# Designing a minibinder against a bacterial cupin domain

The target was a bacterial protein containing a cupin type-2 domain, a fold built around a small β-barrel. The site comprised several β-strands and their neighboring loops.

Target sequence: MKLFDLQEFAKFGSDKPFRELLFDSPNLRVLNFNFEPGQEMPVHSHPGDSEVALLILEGEGMFTGGAQDVPARAGVLQIMPVSQPHGLKAKTRLRLLVFIAPTL

The starting binder was a helical, 93-residue protein that could not be placed reliably on the target.

Starting sequence: QEESAAERRRRLRRRRRREEAFVARNLRTIRRMLADPNLSPERRRLLRNFYRRLRRVLRRFRRLRGRNISDAEDERLHRDFRRVKVEYAFSLV

This is the structural model for those sequences.
């Protein structure tokens, strides 16, 4: 069993977003990204049938990659196939939890 | 509470086995991705780079399989593995 207190990962980087790989198995990958304002996860996609979930833990920004950018704020969860373009722009300091299942 | 030297060595050997398995699994995954004819040239270059780096780490794990090594050697291998693992995992988000 793995237990994480994500407040222990409330860290930020000046040049690039803080990032941490919390868990990685064949069935599930869990990553944490934290952004200063203006930092982003560039729009991208991956081949395969896996799904990605983007959960905003704290802050505000925009989900990118679709026809229009979509507001993102704490508590909002976006889920899509990894093959669909996805990304994120931080407007404020923003903490993000990412799940990928099954792992690529 | 305090781990003995023998207990630490067993724990570190178990860690090395798990890390080796991770690298082997991901080399197979990268080979599958590289078989995609629609892969962009940029993505293909990125995946080939990670393939080479993971293969080098795998060879180090295999050379040391089942052996006792110094704590310093173990930590160096673990650190090098973690660097590649983290970069690779984030490239697949």
């Amino acid at each position: 069993m793995k237990l994480f207190d994500l407040q222990e990962f409330a860290k930020f980087g000046s040049d690039k977003p803080f990032r941490e790989l919390l868990f990685d198995s064949p069935n599930l990958r869990v990553l944490n990204f934290n952004f200063e304002p203006g930092q982003e996860m560039p729009v991208h996609s991956h081949p395969g049938d896996s799904e990605v979930a983007l959960l905003i833990l704290e802050g505000e920004g925009m989900f990118t990659g679709g026809a229009q950018d979509v507001p993102a704020r704490a508590g909002v969860l976006q889920i899509m196939p990894v093959s669909q373009p996805h990304g994120l722009k931080a407007k404020t300091r923003l903490r993000l939890l990412v799940f990928i299942a099954p792992t690529l | 509470q305090e781990e003995s030297a023998a207990e630490r060595r067993r724990r570190l050997r178990r860690r090395r086995r798990r890390e080796e398995a991770f690298v082997a699994r991901n080399l197979r995954t990268i080979r599958r991705m590289l078989a995609d004819p629609n892969l962009s040239p940029e993505r293909r270059r990125l995946l080939r780079n990670f393939y080479r780096r993971l293969r080098r780490v795998l060879r180090r794990f295999r050379r040391l399989r089942g052996r006792n090594i110094s704590d310093a050697e173990d930590e160096r291998l673990h650190r090098d593995f973690r660097r590649v693992k983290v970069e690779y995992a984030f490239s697949l988000v």

Every structure and binding effect described here was predicted by computation, and none was measured. Each design was made from, and compared with, the best design so far. Swaps always refer to binder residues.

## Helix 3 and the C-terminus

V86S, in helix 3, was predicted to bind more weakly than the starting design. Neither version had a dependable binding position, so contacts could not explain the loss from this smaller, more polar side chain. V86 was retained.

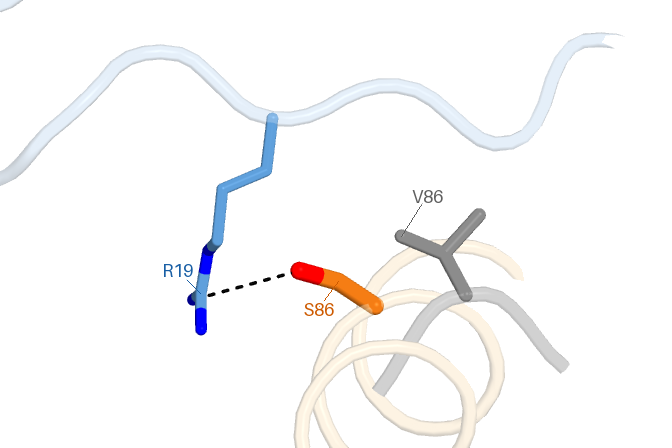
V86S near target R19, with the old side chain in gray, the new one in orange and target residues in blue. The close-ups each come from a single predicted structure, whose polar contacts are dashed; the discussion ignores those that don't recur across predictions.

V93N, at the binder's C-terminus, was expected to hurt. An amide replaced a small hydrophobic group, but the binding position remained uncertain and offered no structural explanation. Valine stayed.

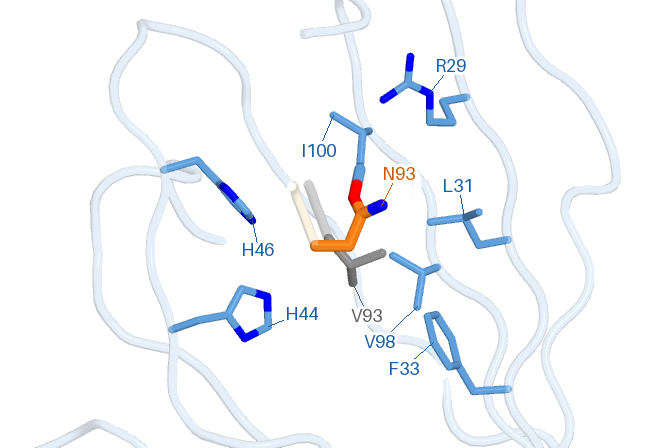
V93N with target R29, L31, F33, H44, H46, V98 and I100.

With K85D in helix 3, the modelled interface improved greatly, and this became the best design so far. The binder now had a defined position on the target. D85 lay close to target D24, a normally unfavorable pairing of negative charges, so its contacts did not account for the gain. Removing the long, positive lysine may have mattered more than adding aspartate.

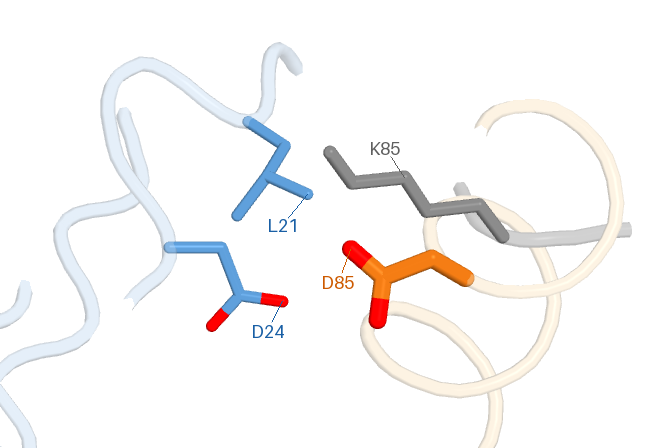
K85D with target L21 and D24.

D85Q+V86L+Y88W+A89M, all in helix 3, was expected to be a much weaker binder and was discarded. Before the swaps, V86 had rested against target L21, Y88 against L104, and A89 against L21 and R29. Afterwards the binder could no longer be placed reliably. Every new side chain was larger, which suggested crowding of a closely fitted helix face, although no single swap could be blamed.

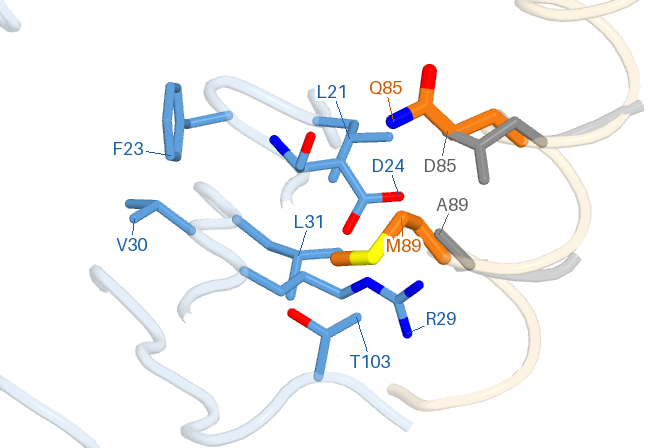
A89M and D85Q laid onto the earlier design's pose, with target L21, F23, D24, R29, V30, L31 and T103.

## Helices 1 and 3 at the target's loops and strands

After F22M in helix 1, the modelled interface deteriorated sharply. Phenylalanine had covered target D24, S25 and P26, where a strand runs into a loop, whereas the methionine design lost its defined position. Both residues are hydrophobic, so shape probably mattered: a flexible, unbranched chain may have supported this patch less well. The swap was not kept.

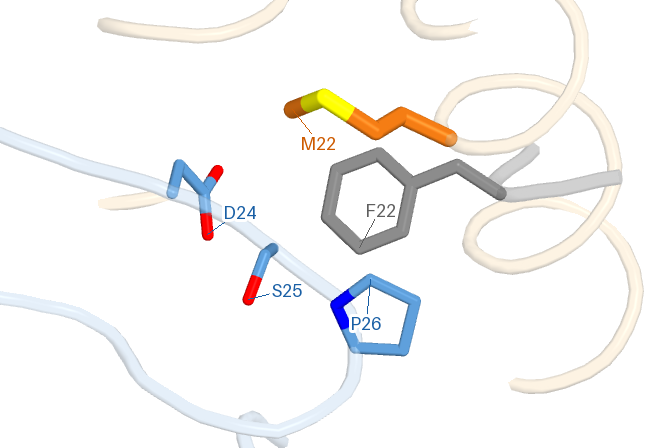
F22M with target D24, S25 and P26.

L92V, at the end of helix 3, was predicted to bind more tightly and was carried forward. Valine preserved the backbone hydrogen bond to target H46 and the contact with L104, but gave up leucine's packing against H46. Elsewhere, binder R43 gained a hydrogen bond to H46, and the backbone of binder V93 gained hydrogen bonds to H44 and H46. The shorter side chain may have let the binder's tail settle closer to these histidines.

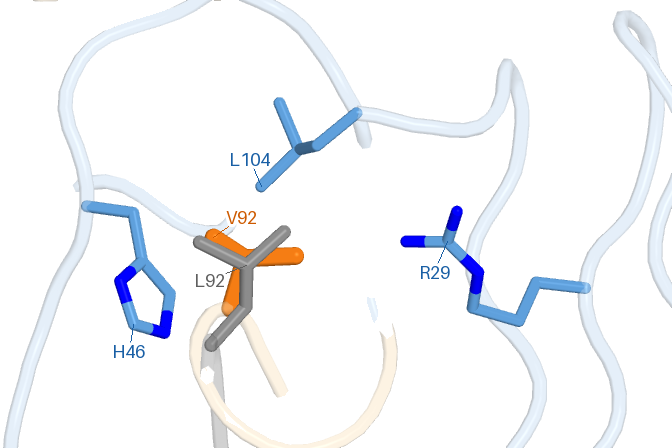
L92V with target R29, H46 and L104.

For F22L+R25H+N26V+F90Y, the modelled interface improved, and all four swaps entered the best design so far. In helix 1, L22 covered the same target residues as phenylalanine had, and H25 preserved arginine's packing and hydrogen bonds to the backbone of target P26 and T103. V26, like asparagine, only grazed target L104, and now also brushed R29.

In helix 3, Y90 still lay against target R19, E20 and L31. It lost phenylalanine's packing with L21 and F33 but formed hydrogen bonds to the backbone of R19 and L21. A tyrosine hydroxyl can satisfy exposed backbone groups along a strand, making this a plausible source of the gain, though its contribution was not isolated.

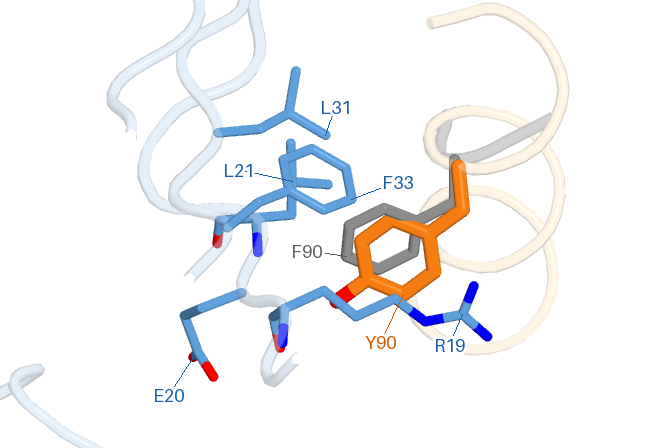
F90Y with target R19, E20, L21, L31 and F33.

T29L+D36F+R43A+V93Y was predicted to bind far more weakly and was dropped. T29 in helix 1 had touched target L104, D36 in the following loop had touched P47, and R43 in helix 2 had hydrogen-bonded to H46. V93 had nestled among target L31, F33 and M41, with its backbone bonded to H44, H46 and H86. The new design had no dependable placement. Tyrosine may have overfilled the space around V93, and alanine could not replace arginine's hydrogen bond, but these effects could not be separated from those of the other swaps.

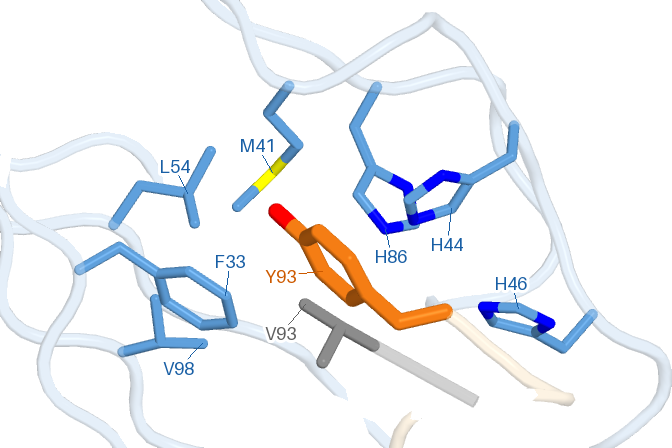
V93Y laid onto the earlier design's pose, with target F33, M41, H44, H46, L54, H86 and V98.

L22M+D36A+R82F+A89V was expected to hurt severely, and none of it was retained. The binding position again became uncertain. The swaps affected L22 on target D24 to P26, D36 beside P47, R82 at the fringe of L21, and A89 against L21 and R29. Methionine at position 22 had already been damaging alone, making it a likely contributor. Enlarging A89 may have added to the loss.

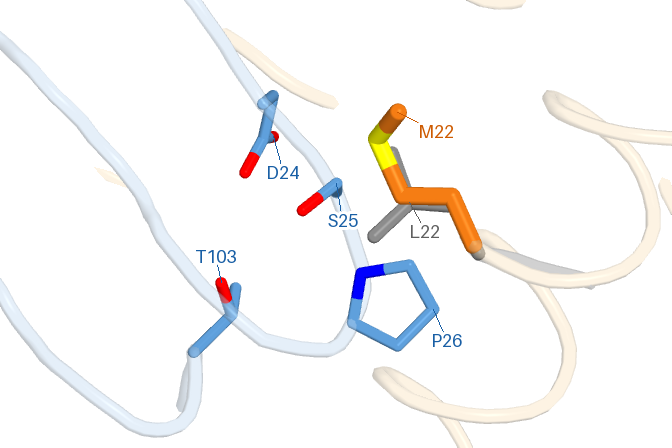
L22M laid onto the earlier design's pose, with target D24, S25, P26 and T103.

V86T left the modelled interface essentially unchanged and was not adopted. Threonine lay against target L21 just as valine had. It shares valine's branched shape and retains a methyl group, which could explain why it was tolerated when serine, tested in the starting design, was not.

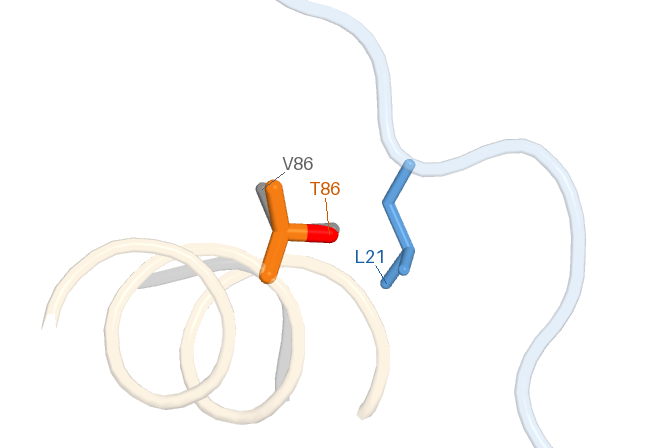
V86T with target L21.

## Helices 1 and 2 and the connecting loops

A21L, in helix 1, was expected neither to help nor to hurt. Both side chains made only glancing contact with target P26, so the added hydrophobic bulk apparently found little to cover. Alanine remained.

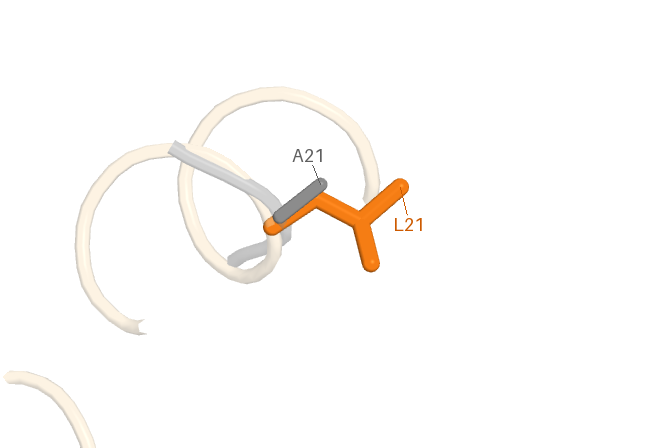
A21L, with no target residue close enough to be drawn.

S70P, in the loop before helix 3, was predicted to bind about as tightly as the best design so far. Neither residue contacted the target consistently, and the loop seemed to tolerate proline's restricted backbone. The swap was set aside.

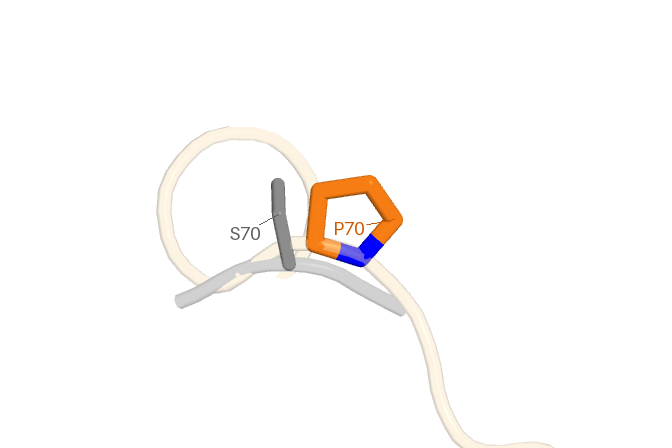
S70P, with no target residue close enough to be drawn.

The L22Y design was expected to be a far weaker binder, so leucine stayed. Tyrosine maintained contact with target D24, S25 and P26, reached T103, and added hydrogen bonds to D24 and R29. Meanwhile, binder H25 lost its packing against T103. Since phenylalanine had been accommodated here, the ring alone was an unlikely cause. The hydroxyl may have disturbed the neighboring fit, or its new bonds may not have repaid the cost of shedding water.

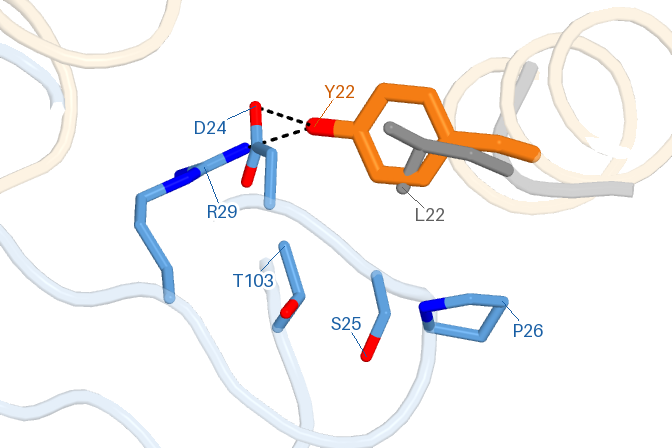
L22Y with target D24, S25, P26, R29 and T103.

With N49S in helix 2, the modelled interface held steady. One small polar residue replaced another at a position with no persistent target contact, and the swap was not taken forward.

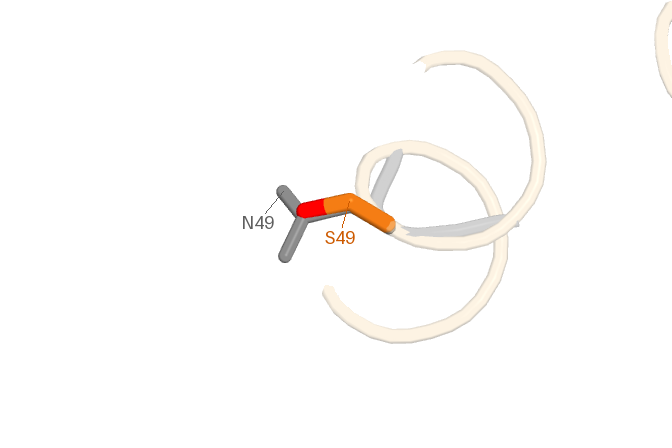
N49S, with no target residue close enough to be drawn.

## Helix 1, its adjoining loop and helix 3

Under L22T+R32Q+V86A+V92I, the modelled interface deteriorated greatly, and the design was rejected. The binder adopted a different pose. T22 left the patch from target D24 to P26 and only brushed K16. In helix 1, Q32 lost the salt bridge that arginine had made with target D49, while A86 no longer reached L21. I92 exchanged valine's contacts with target H46 and L104 for a backbone hydrogen bond to R29 and packing against L31. Weakening several anchors together probably allowed the shift, but their individual contributions were unresolved.

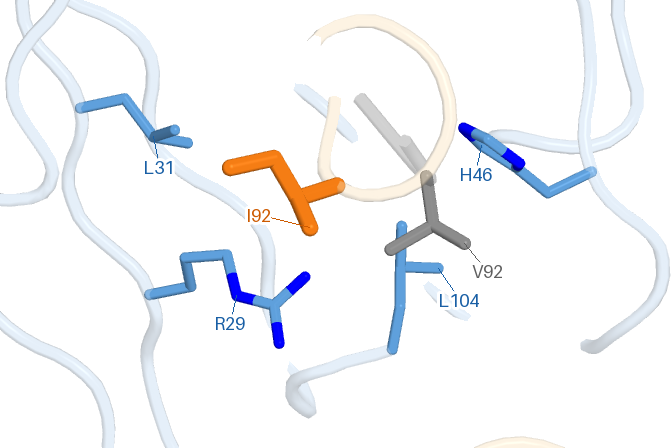
V92I with target R29, L31, H46 and L104.

D85T was predicted to make little difference to binding, and D85 was retained. Threonine removed the like-charge pairing with target D24 and made no lasting contact of its own. This supported the inference that the earlier gain came from losing lysine and did not require a negative charge.

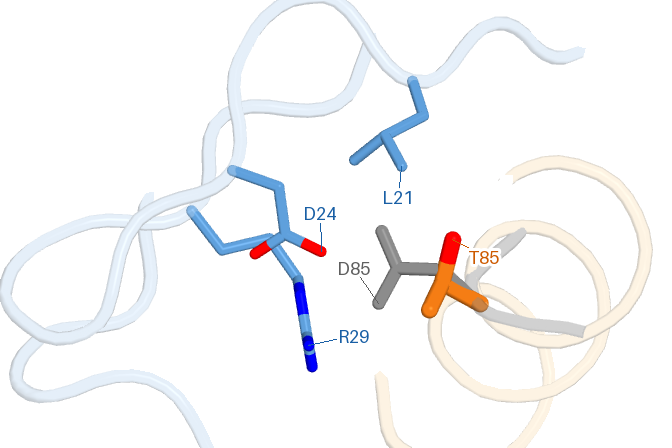
D85T with target L21, D24 and R29.

D36S, in the loop after helix 1, was expected to be an equally strong binder and was not carried forward. Serine touched target P47 as aspartate had, suggesting that this contact did not depend on charge.

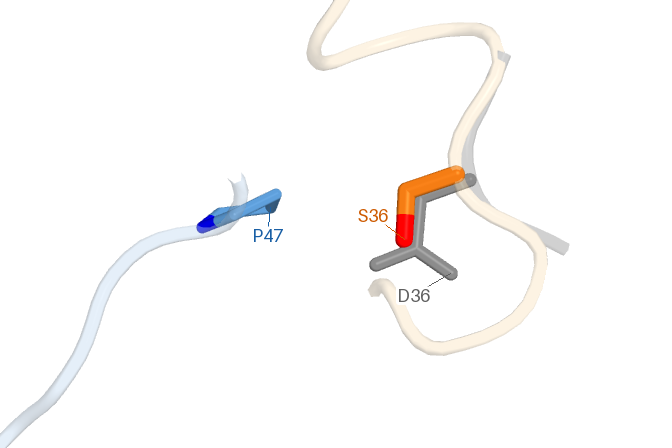
D36S with target P47.

## The resulting complex

The best design overall carried F22L+R25H+N26V+K85D+F90Y+L92V. It was predicted to bind far more tightly than the starting design, with a confidently modelled interface.

Final sequence: QEESAAERRRRLRRRRRREEALVAHVLRTIRRMLADPNLSPERRRLLRNFYRRLRRVLRRFRRLRGRNISDAEDERLHRDFRRVDVEYAYSVV

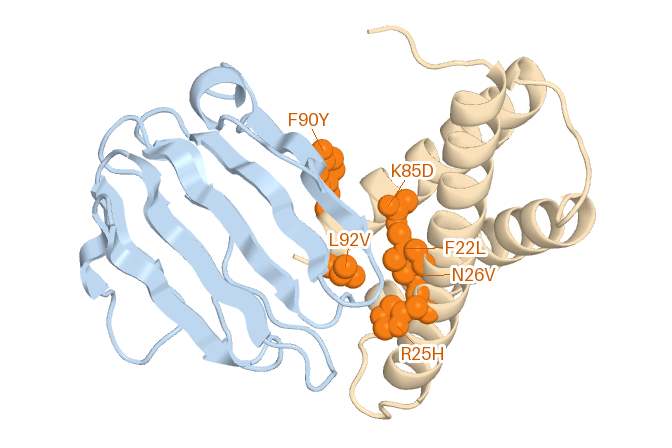
The whole final complex, with the target in pale blue, the binder in pale orange and side chains that differ from the start as orange spheres.

## What the predictions favored at this site

Along the target's strands, the predictions favored a closely fitted helix 3. Target L21 was covered by binder A89 and by a small, branched residue at 86, either valine or threonine. Y90 combined ring packing with hydrogen bonds to the target backbone, while Y88 met target L104. Position 85 accepted short aspartate or threonine, and lysine was strongly disfavored. Valine was preferred to leucine at 92. At 93, valine fitted among target L31, F33 and M41 and presented its backbone to H44, H46 and H86.

At the target's loops, the favored designs had leucine or phenylalanine at binder position 22, over target D24 to P26, with histidine or arginine at 25 bonding to the target backbone. Binder R32 paired with target D49, R43 bonded to H46, T29 touched L104, and M33, D36 and L39 lay around P47. Apart from D36, which tolerated serine, these supporting residues were not varied singly.

The clearest swaps to avoid were methionine or tyrosine at 22 and, on evidence from the poorly placed starting design, serine at 86 and asparagine at 93. Added bulk at 89 or 93 was suspect but was tested only in combinations. The swaps at peripheral positions 21, 49 and 70 offered no predicted benefit, and extra hydrogen bonds did not guarantee one when the surrounding fit changed.